Researcher: The target is a Mor transcription activator domain-containing protein from Enterococcus, possibly a single domain of it: MAYQNAFELLPEEIVKEIQKYVNSTILYIPKRSTERLPWGSKTASKELLRQRNQQIYQEYQLGKSTRELAGSYYMDIKSIQRIIRTIKKQC

The starting binder is a nanobody: QVQLVESGGGLVQAGGSLRLSCAASGSAGVVLLIGWYRQAPGKQRELVAAILLLGQTFYGDFVKGRFTISRGNAKNTVYLQMNSLSVEDTAVYYCAALVLDEDGDYNMYWGQGTQVTVSS

Here is the predicted structure of the unmutated complex.
Amino acid sequence: MAYQNAFELLPEEIVKEIQKYVNSTILYIPKRSTERLPWGSKTASKELLRQRNQQIYQEYQLGKSTRELAGSYYMDIKSIQRIIRTIKKQC
Amino acid sequence: QVQLVESGGGLVQAGGSLRLSCAASGSAGVVLLIGWYRQAPGKQRELVAAILLLGQTFYGDFVKGRFTISRGNAKNTVYLQMNSLSVEDTAVYYCAALVLDEDGDYNMYWGQGTQVTVSS
Repeated sequence: MAYQNAFELLPEEIVKEIQKYVNSTILYIPKRSTERLPWGSKTASKELLRQRNQQIYQEYQLGKSTRELAGSYYMDIKSIQRIIRTIKKQC
Repeated sequence: QVQLVESGGGLVQAGGSLRLSCAASGSAGVVLLIGWYRQAPGKQRELVAAILLLGQTFYGDFVKGRFTISRGNAKNTVYLQMNSLSVEDTAVYYCAALVLDEDGDYNMYWGQGTQVTVSS
């Protein structure tokens, strides 16, 4: 299993907290293991993104502006607007 | 494609304080962690402070309660309040973000760095 460079400068206790969060949302991040990437890791990552987008849409429906959402999620406004438009079309 | 822009570095006397700011923008991914690293000449880059997605904070052992990481309320800004600075805190300070990008890959993004110099 190949290690991802993204975790190389993170202390182990922080990696464990990230894994705990991902696992509790039905998504999985790679362990600090030399064996192999867990089955479905890309699928789990896509589900985390989908759940994030649904949360953005829910907050928008509750009255948050696209500017507020961009700040809260560290995203540009165009990405927020695209997510909202995409979910509206699917409803 | 997270963009991270630091500000607030500079020269300060020992015992003084500085507040670093990092503006983060441009991601369509999930920002799992944002924080600060530092690198002094001849040393490896080391974690100073981090905020995780759910709000937990972590500090390097050398911080010893002197620094505080925080977010702006409704803003894309992360702050590092540095108090009781000593010459040993002299380094380039980098804002960093761990992001789960839309393609499903994890990436660490870095700012350009801001110099903090503590004089005796």

Where do they meet?

Modeller: The structures and outcomes here are all predicted rather than measured, and numbering is sequential along each chain, not by an antibody scheme. The binder's CDR1 and nearby framework surround target Tyr74, and CDR1 also reaches target Leu49 and Arg52. CDR2 covers the target helix bearing Glu13, Ile14, Glu17 and Tyr21. CDR3 meets target Ala6, Phe7 and the helical stretch from Lys42 to Leu48.

Researcher: What does L98W do in CDR3?

Modeller: Binder Leu98 rests against target Ala6. With tryptophan there, the design is predicted to bind more weakly than its parent, the starting sequence. It cannot be placed reliably on the target, so its contacts are unknown, but the double ring may be too bulky.

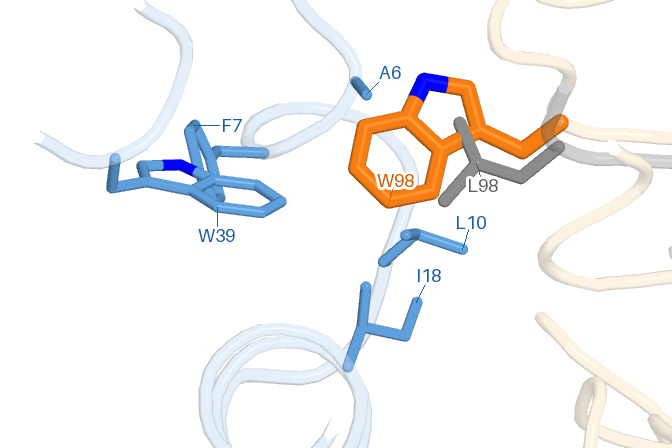
L98W near target Ala6, Phe7 and Leu10, with the old side chain gray, the new one orange and target residues blue. In every panel, a dashed line is a polar contact in that particular model; the text counts only contacts that most of the models share.

Researcher: And L100Q, in the same loop?

Modeller: Binder Leu100 lies against target Ser45 and Leu48. This mutation is expected to reduce affinity sharply. No dependable arrangement emerges, and I infer that a polar amide is a poor substitute for leucine against this partly nonpolar helix face.

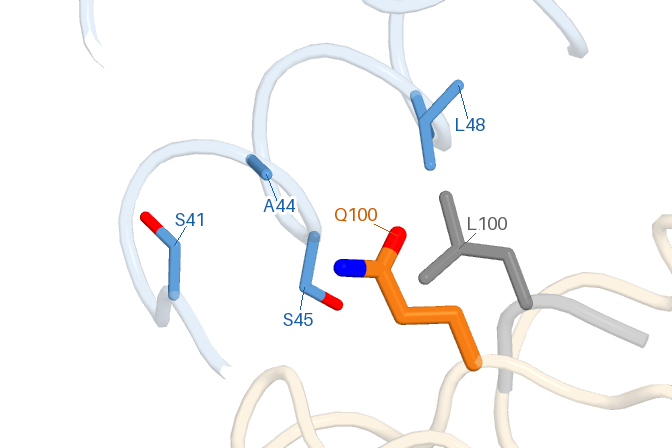
L100Q with target Ser41, Ala44, Ser45 and Leu48.

Researcher: How does F58M fare in CDR2?

Modeller: The ring of binder Phe58 spans target Glu13, Ile14 and Glu17. The design is predicted to bind about as tightly as the parent, which stays. Methionine keeps the first two contacts and loses the third, while other contacts shift in CDR1 and CDR3. A flexible nonpolar chain seems an adequate substitute.

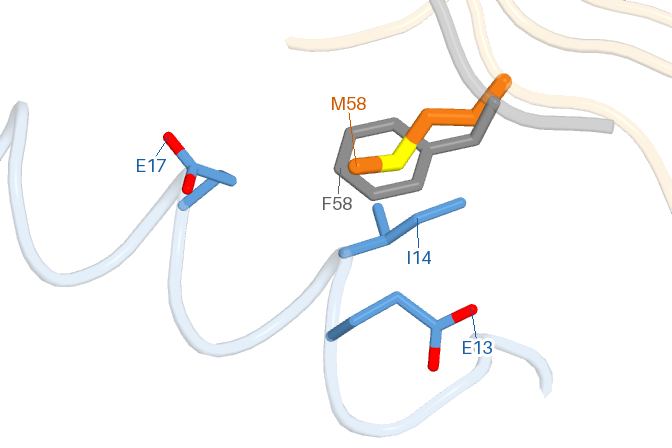
F58M beside target Glu13, Ile14 and Glu17.

Researcher: What about G26K in CDR1?

Modeller: Binder Gly26 only grazes target Tyr74, Met75 and Asp76. The lysine design is expected to be a weaker binder. Its placement is uncertain, so nothing supports a salt bridge with that aspartate. The loop may need glycine's small size or backbone freedom.

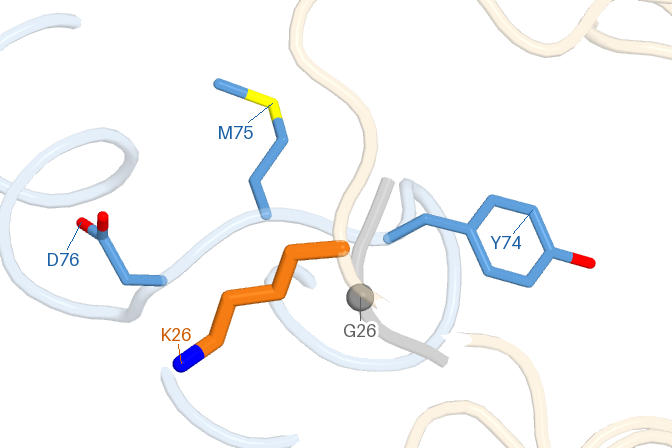
G26K with target Tyr74, Met75 and Asp76.

Researcher: And a nonpolar residue there, G26I?

Modeller: Replacing the same lightly touching glycine with isoleucine is expected to reduce affinity. Again the complex is poorly defined. Since charged and nonpolar replacements both suffer, losing glycine probably matters more than the incoming chemistry.

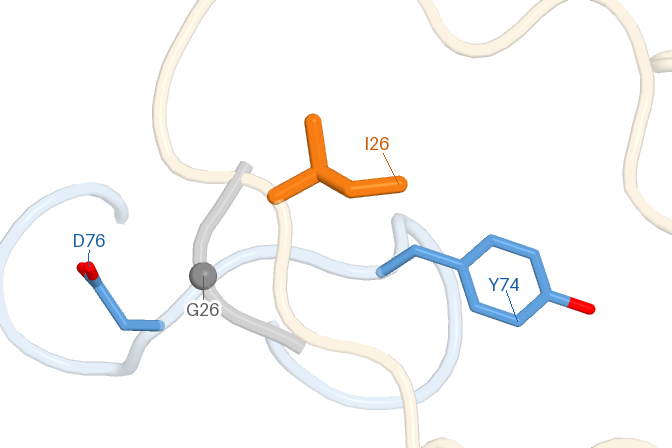
G26I near target Tyr74 and Asp76.

Researcher: What happens with G29D?

Modeller: Binder Gly29, in CDR1, hydrogen-bonds through its backbone to target Arg52. The design is predicted to bind more weakly. Aspartate could in principle pair with arginine, but there is no trustworthy structure to show it. A side chain may disturb the turn that presents the backbone.

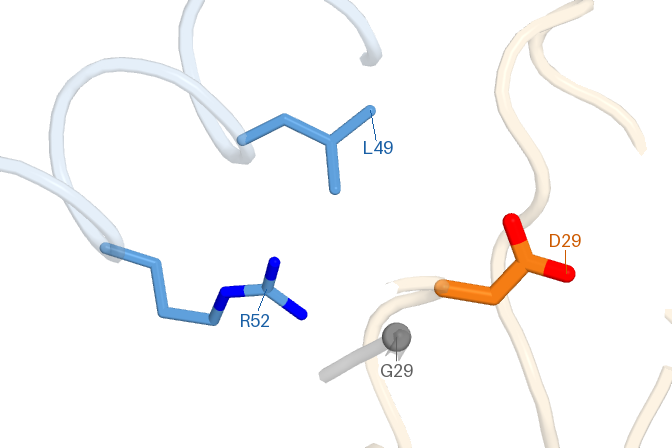
G29D beside target Leu49 and Arg52.

Researcher: How about I34P?

Modeller: Binder Ile34, in CDR1, is among the side chains around target Tyr74. Proline is expected to make this a weaker binder. The new contacts cannot be assigned, though proline removes a backbone hydrogen-bond donor and could distort the strand supporting the tyrosine.

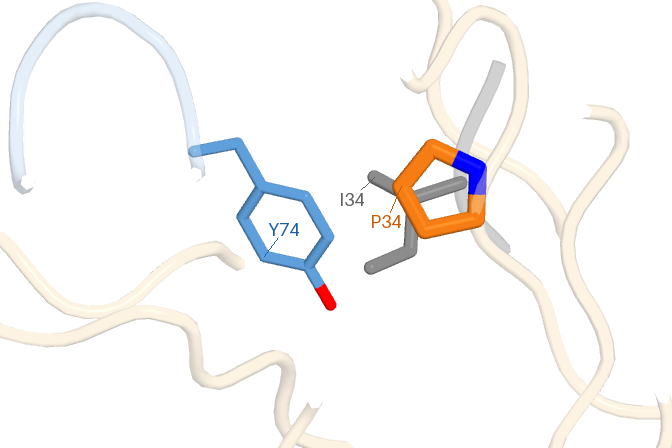
I34P with target Tyr74.

Researcher: What does S27T change?

Modeller: Binder Ser27, also in CDR1, brushes target Tyr74, Met75, Asp76 and Ser79. Affinity is expected to stay about the same, and the mutation is not kept. Threonine only skims the first three, while binder Leu52 picks up target Ile14 and binder Leu98 picks up target Phe7. The added methyl apparently finds little to grip.

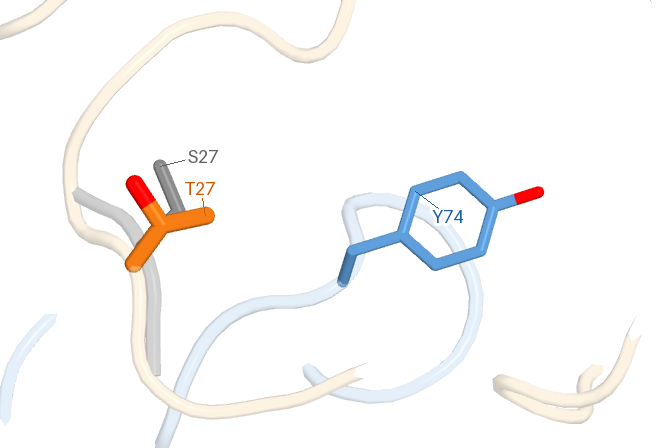
S27T near target Tyr74.

Researcher: And V30I?

Modeller: Binder Val30, in CDR1, sits against target Leu49 and Arg52. This design is predicted to bind more tightly and becomes the parent. Isoleucine keeps both contacts and also reaches target Leu48, while binder Gly26 gains a backbone hydrogen bond with target Tyr74. The extra carbon probably fills the nonpolar patch more completely.

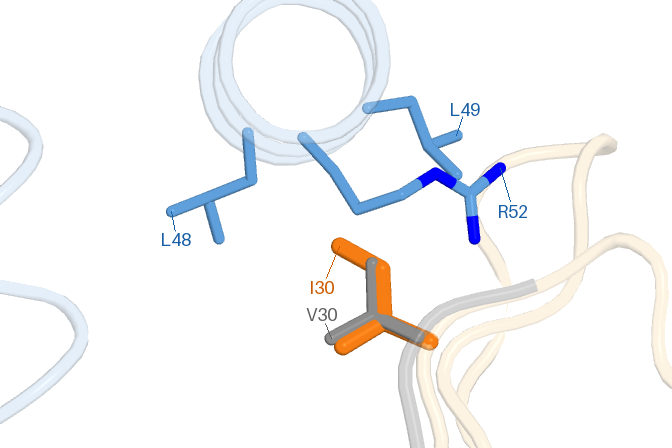
V30I with target Leu48, Leu49 and Arg52.

Researcher: On that parent, what does Q56R do?

Modeller: Binder Gln56, in CDR2, hydrogen-bonds to target Glu17. The mutation is expected to leave affinity essentially unchanged, so glutamine stays. Arginine lies along that glutamate and forms a salt bridge. The cost of taking water away from both charges may offset their attraction.

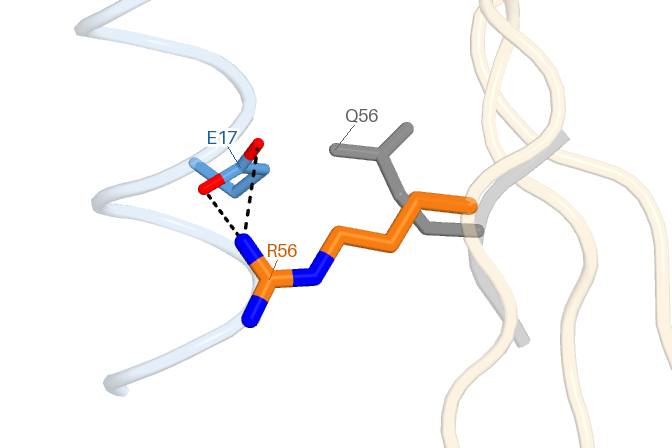
Q56R beside target Glu17.

Researcher: What about I34M?

Modeller: Here binder Ile34 still contacts target Tyr74. The methionine design is predicted to bind more weakly. Methionine touches the tyrosine too, and binder Asn76 joins it, but binder Gly26 loses its bond to that residue. Binder Arg71 also loses its packing against the tyrosine and its bond to the target Ser72 backbone. Taken with proline, this suggests that isoleucine's branched shape helps organize the pocket.

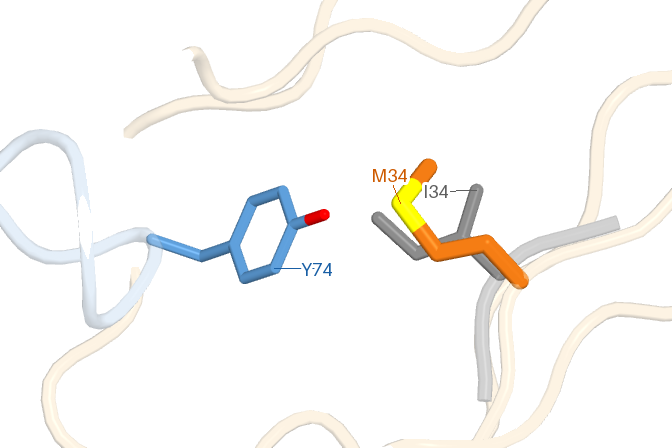
I34M with target Tyr74.

Researcher: How does A28G fare?

Modeller: Binder Ala28, in CDR1, offers its backbone to target Arg52 in a hydrogen bond. Glycine is expected to enhance affinity, and it joins V30I in the new parent. The arginine bond persists. Binder Gly26 gains a backbone bond with target Asp76, and the binder Glu102 backbone bonds to target Lys46, although binder Ser27 loses a backbone bond with target Tyr74. Added flexibility may let the loop settle more favorably.

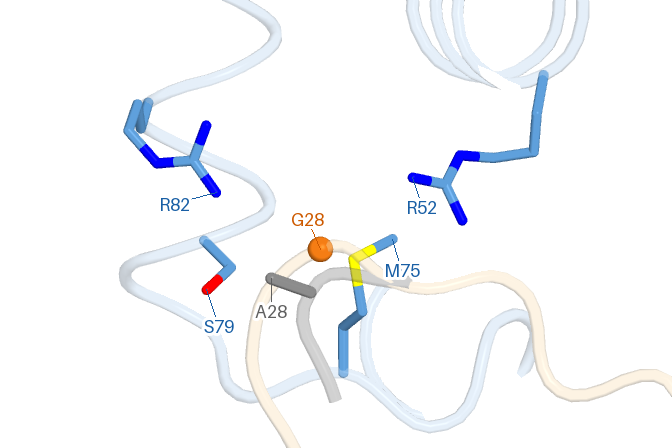
A28G among target Arg52, Met75, Ser79 and Arg82.

Researcher: What does G26L do in this setting?

Modeller: Binder Gly26 now bonds backbone to backbone with target Tyr74 and Asp76. The leucine design is expected to be a much weaker binder. Yet both bonds remain, and the leucine and binder Val78 gain contact with the tyrosine, while binder Glu102 loses its bond to target Lys46. These contacts don't explain so large a drop. Loop strain would fit all three replacements of this glycine.

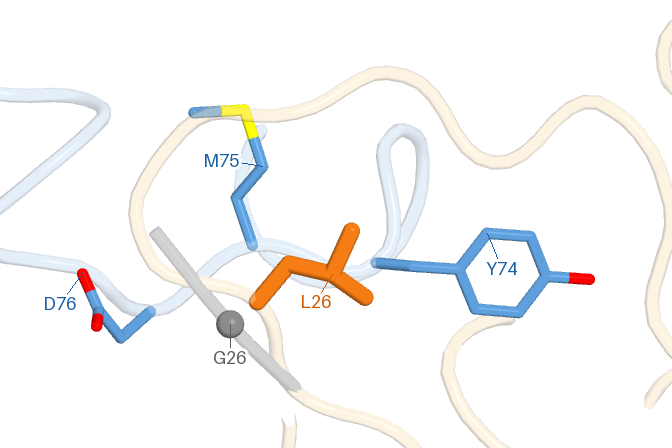
G26L with target Tyr74, Met75 and Asp76.

Researcher: And D105T in CDR3?

Modeller: Binder Asp105 forms a salt bridge with target Lys42. The design is predicted to bind about as well as the parent and is not carried forward. Threonine makes no lasting target contact, and binder Asp103 loses its backbone bond to the same lysine. Those interactions seem to contribute little, perhaps because water competes for them.

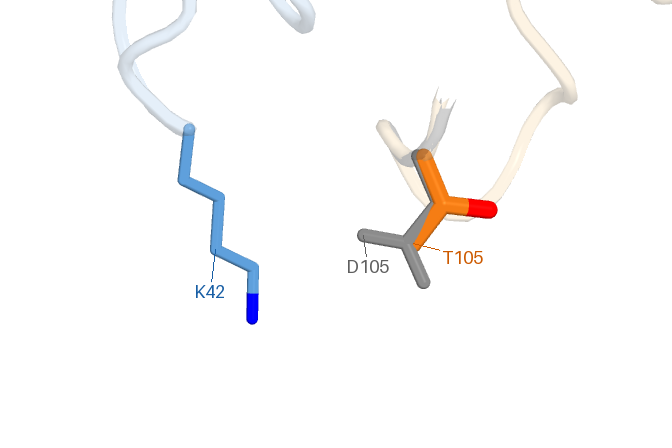
D105T near target Lys42.

Researcher: What happens with G29Q?

Modeller: The binder Gly29 backbone still bonds to target Arg52 in this parent. Glutamine is expected to reduce affinity greatly. It retains that bond, but binder Gly28 loses its own to the arginine, and binder Arg71 loses its bonds to the backbones of target Gly71 and Ser72. As with aspartate, a side chain here probably reshapes the loop and unsettles its surroundings.

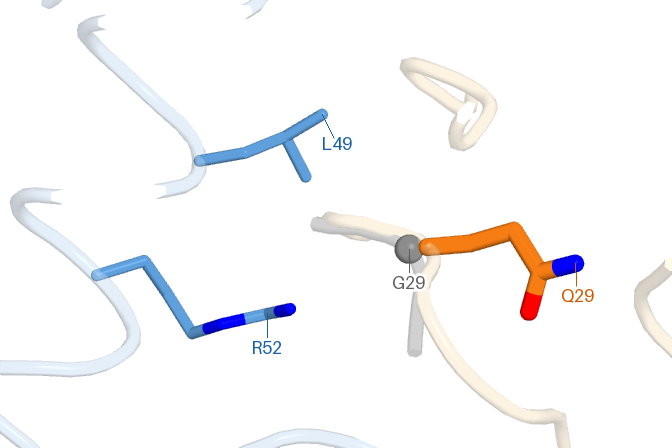
G29Q beside target Leu49 and Arg52.

Researcher: How about I30D?

Modeller: Binder Ile30 nestles against target Leu48, Leu49 and Arg52. With aspartate, the design is predicted to bind far more weakly. No reliable binding geometry emerges. Putting a short, charged group against two leucines likely costs more than the nearby arginine could repay.

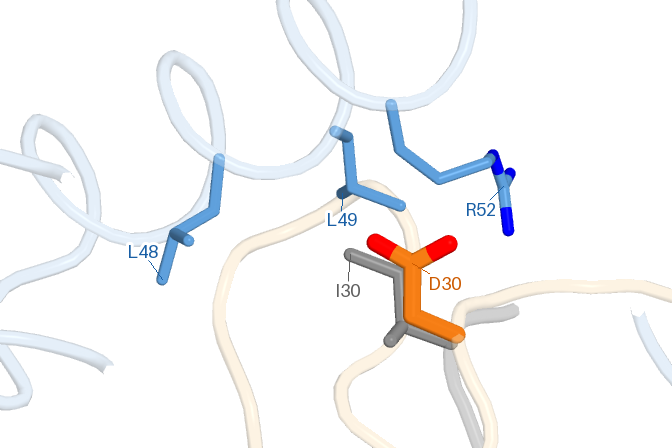
I30D laid onto the parent's pose, with target Leu48, Leu49 and Arg52.

Researcher: Which design comes out best overall?

Modeller: The one carrying A28G and V30I: QVQLVESGGGLVQAGGSLRLSCAASGSGGIVLLIGWYRQAPGKQRELVAAILLLGQTFYGDFVKGRFTISRGNAKNTVYLQMNSLSVEDTAVYYCAALVLDEDGDYNMYWGQGTQVTVSS

It is expected to be a much stronger binder than the start, with moderate confidence in its predicted interface.

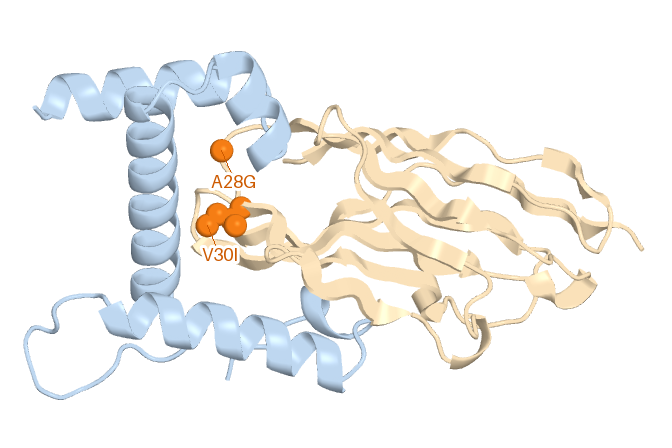
The whole final complex, with the target pale blue, the binder pale orange and the A28G and V30I sites as orange spheres.

Researcher: So what does this target want from a binder?

Modeller: The predictions favor a closely fitted CDR1. That means glycine at binder positions 26, 28 and 29, presenting backbone to target Tyr74, Asp76 and Arg52. It also means isoleucine at binder position 30, against target Leu48 and Leu49, and at binder position 34, against target Tyr74 alongside binder Arg71. In CDR3, they favor leucine at positions 98 and 100.

Binder positions 27, 56, 58 and 105 each tolerate the one alternative tried, and neither adding nor removing a salt bridge there appreciably shifts predicted affinity. On the binder, the predictions argue against side chains at 26 or 29, aspartate at 30, proline or methionine at 34, a bulky ring at 98 and a polar amide at 100.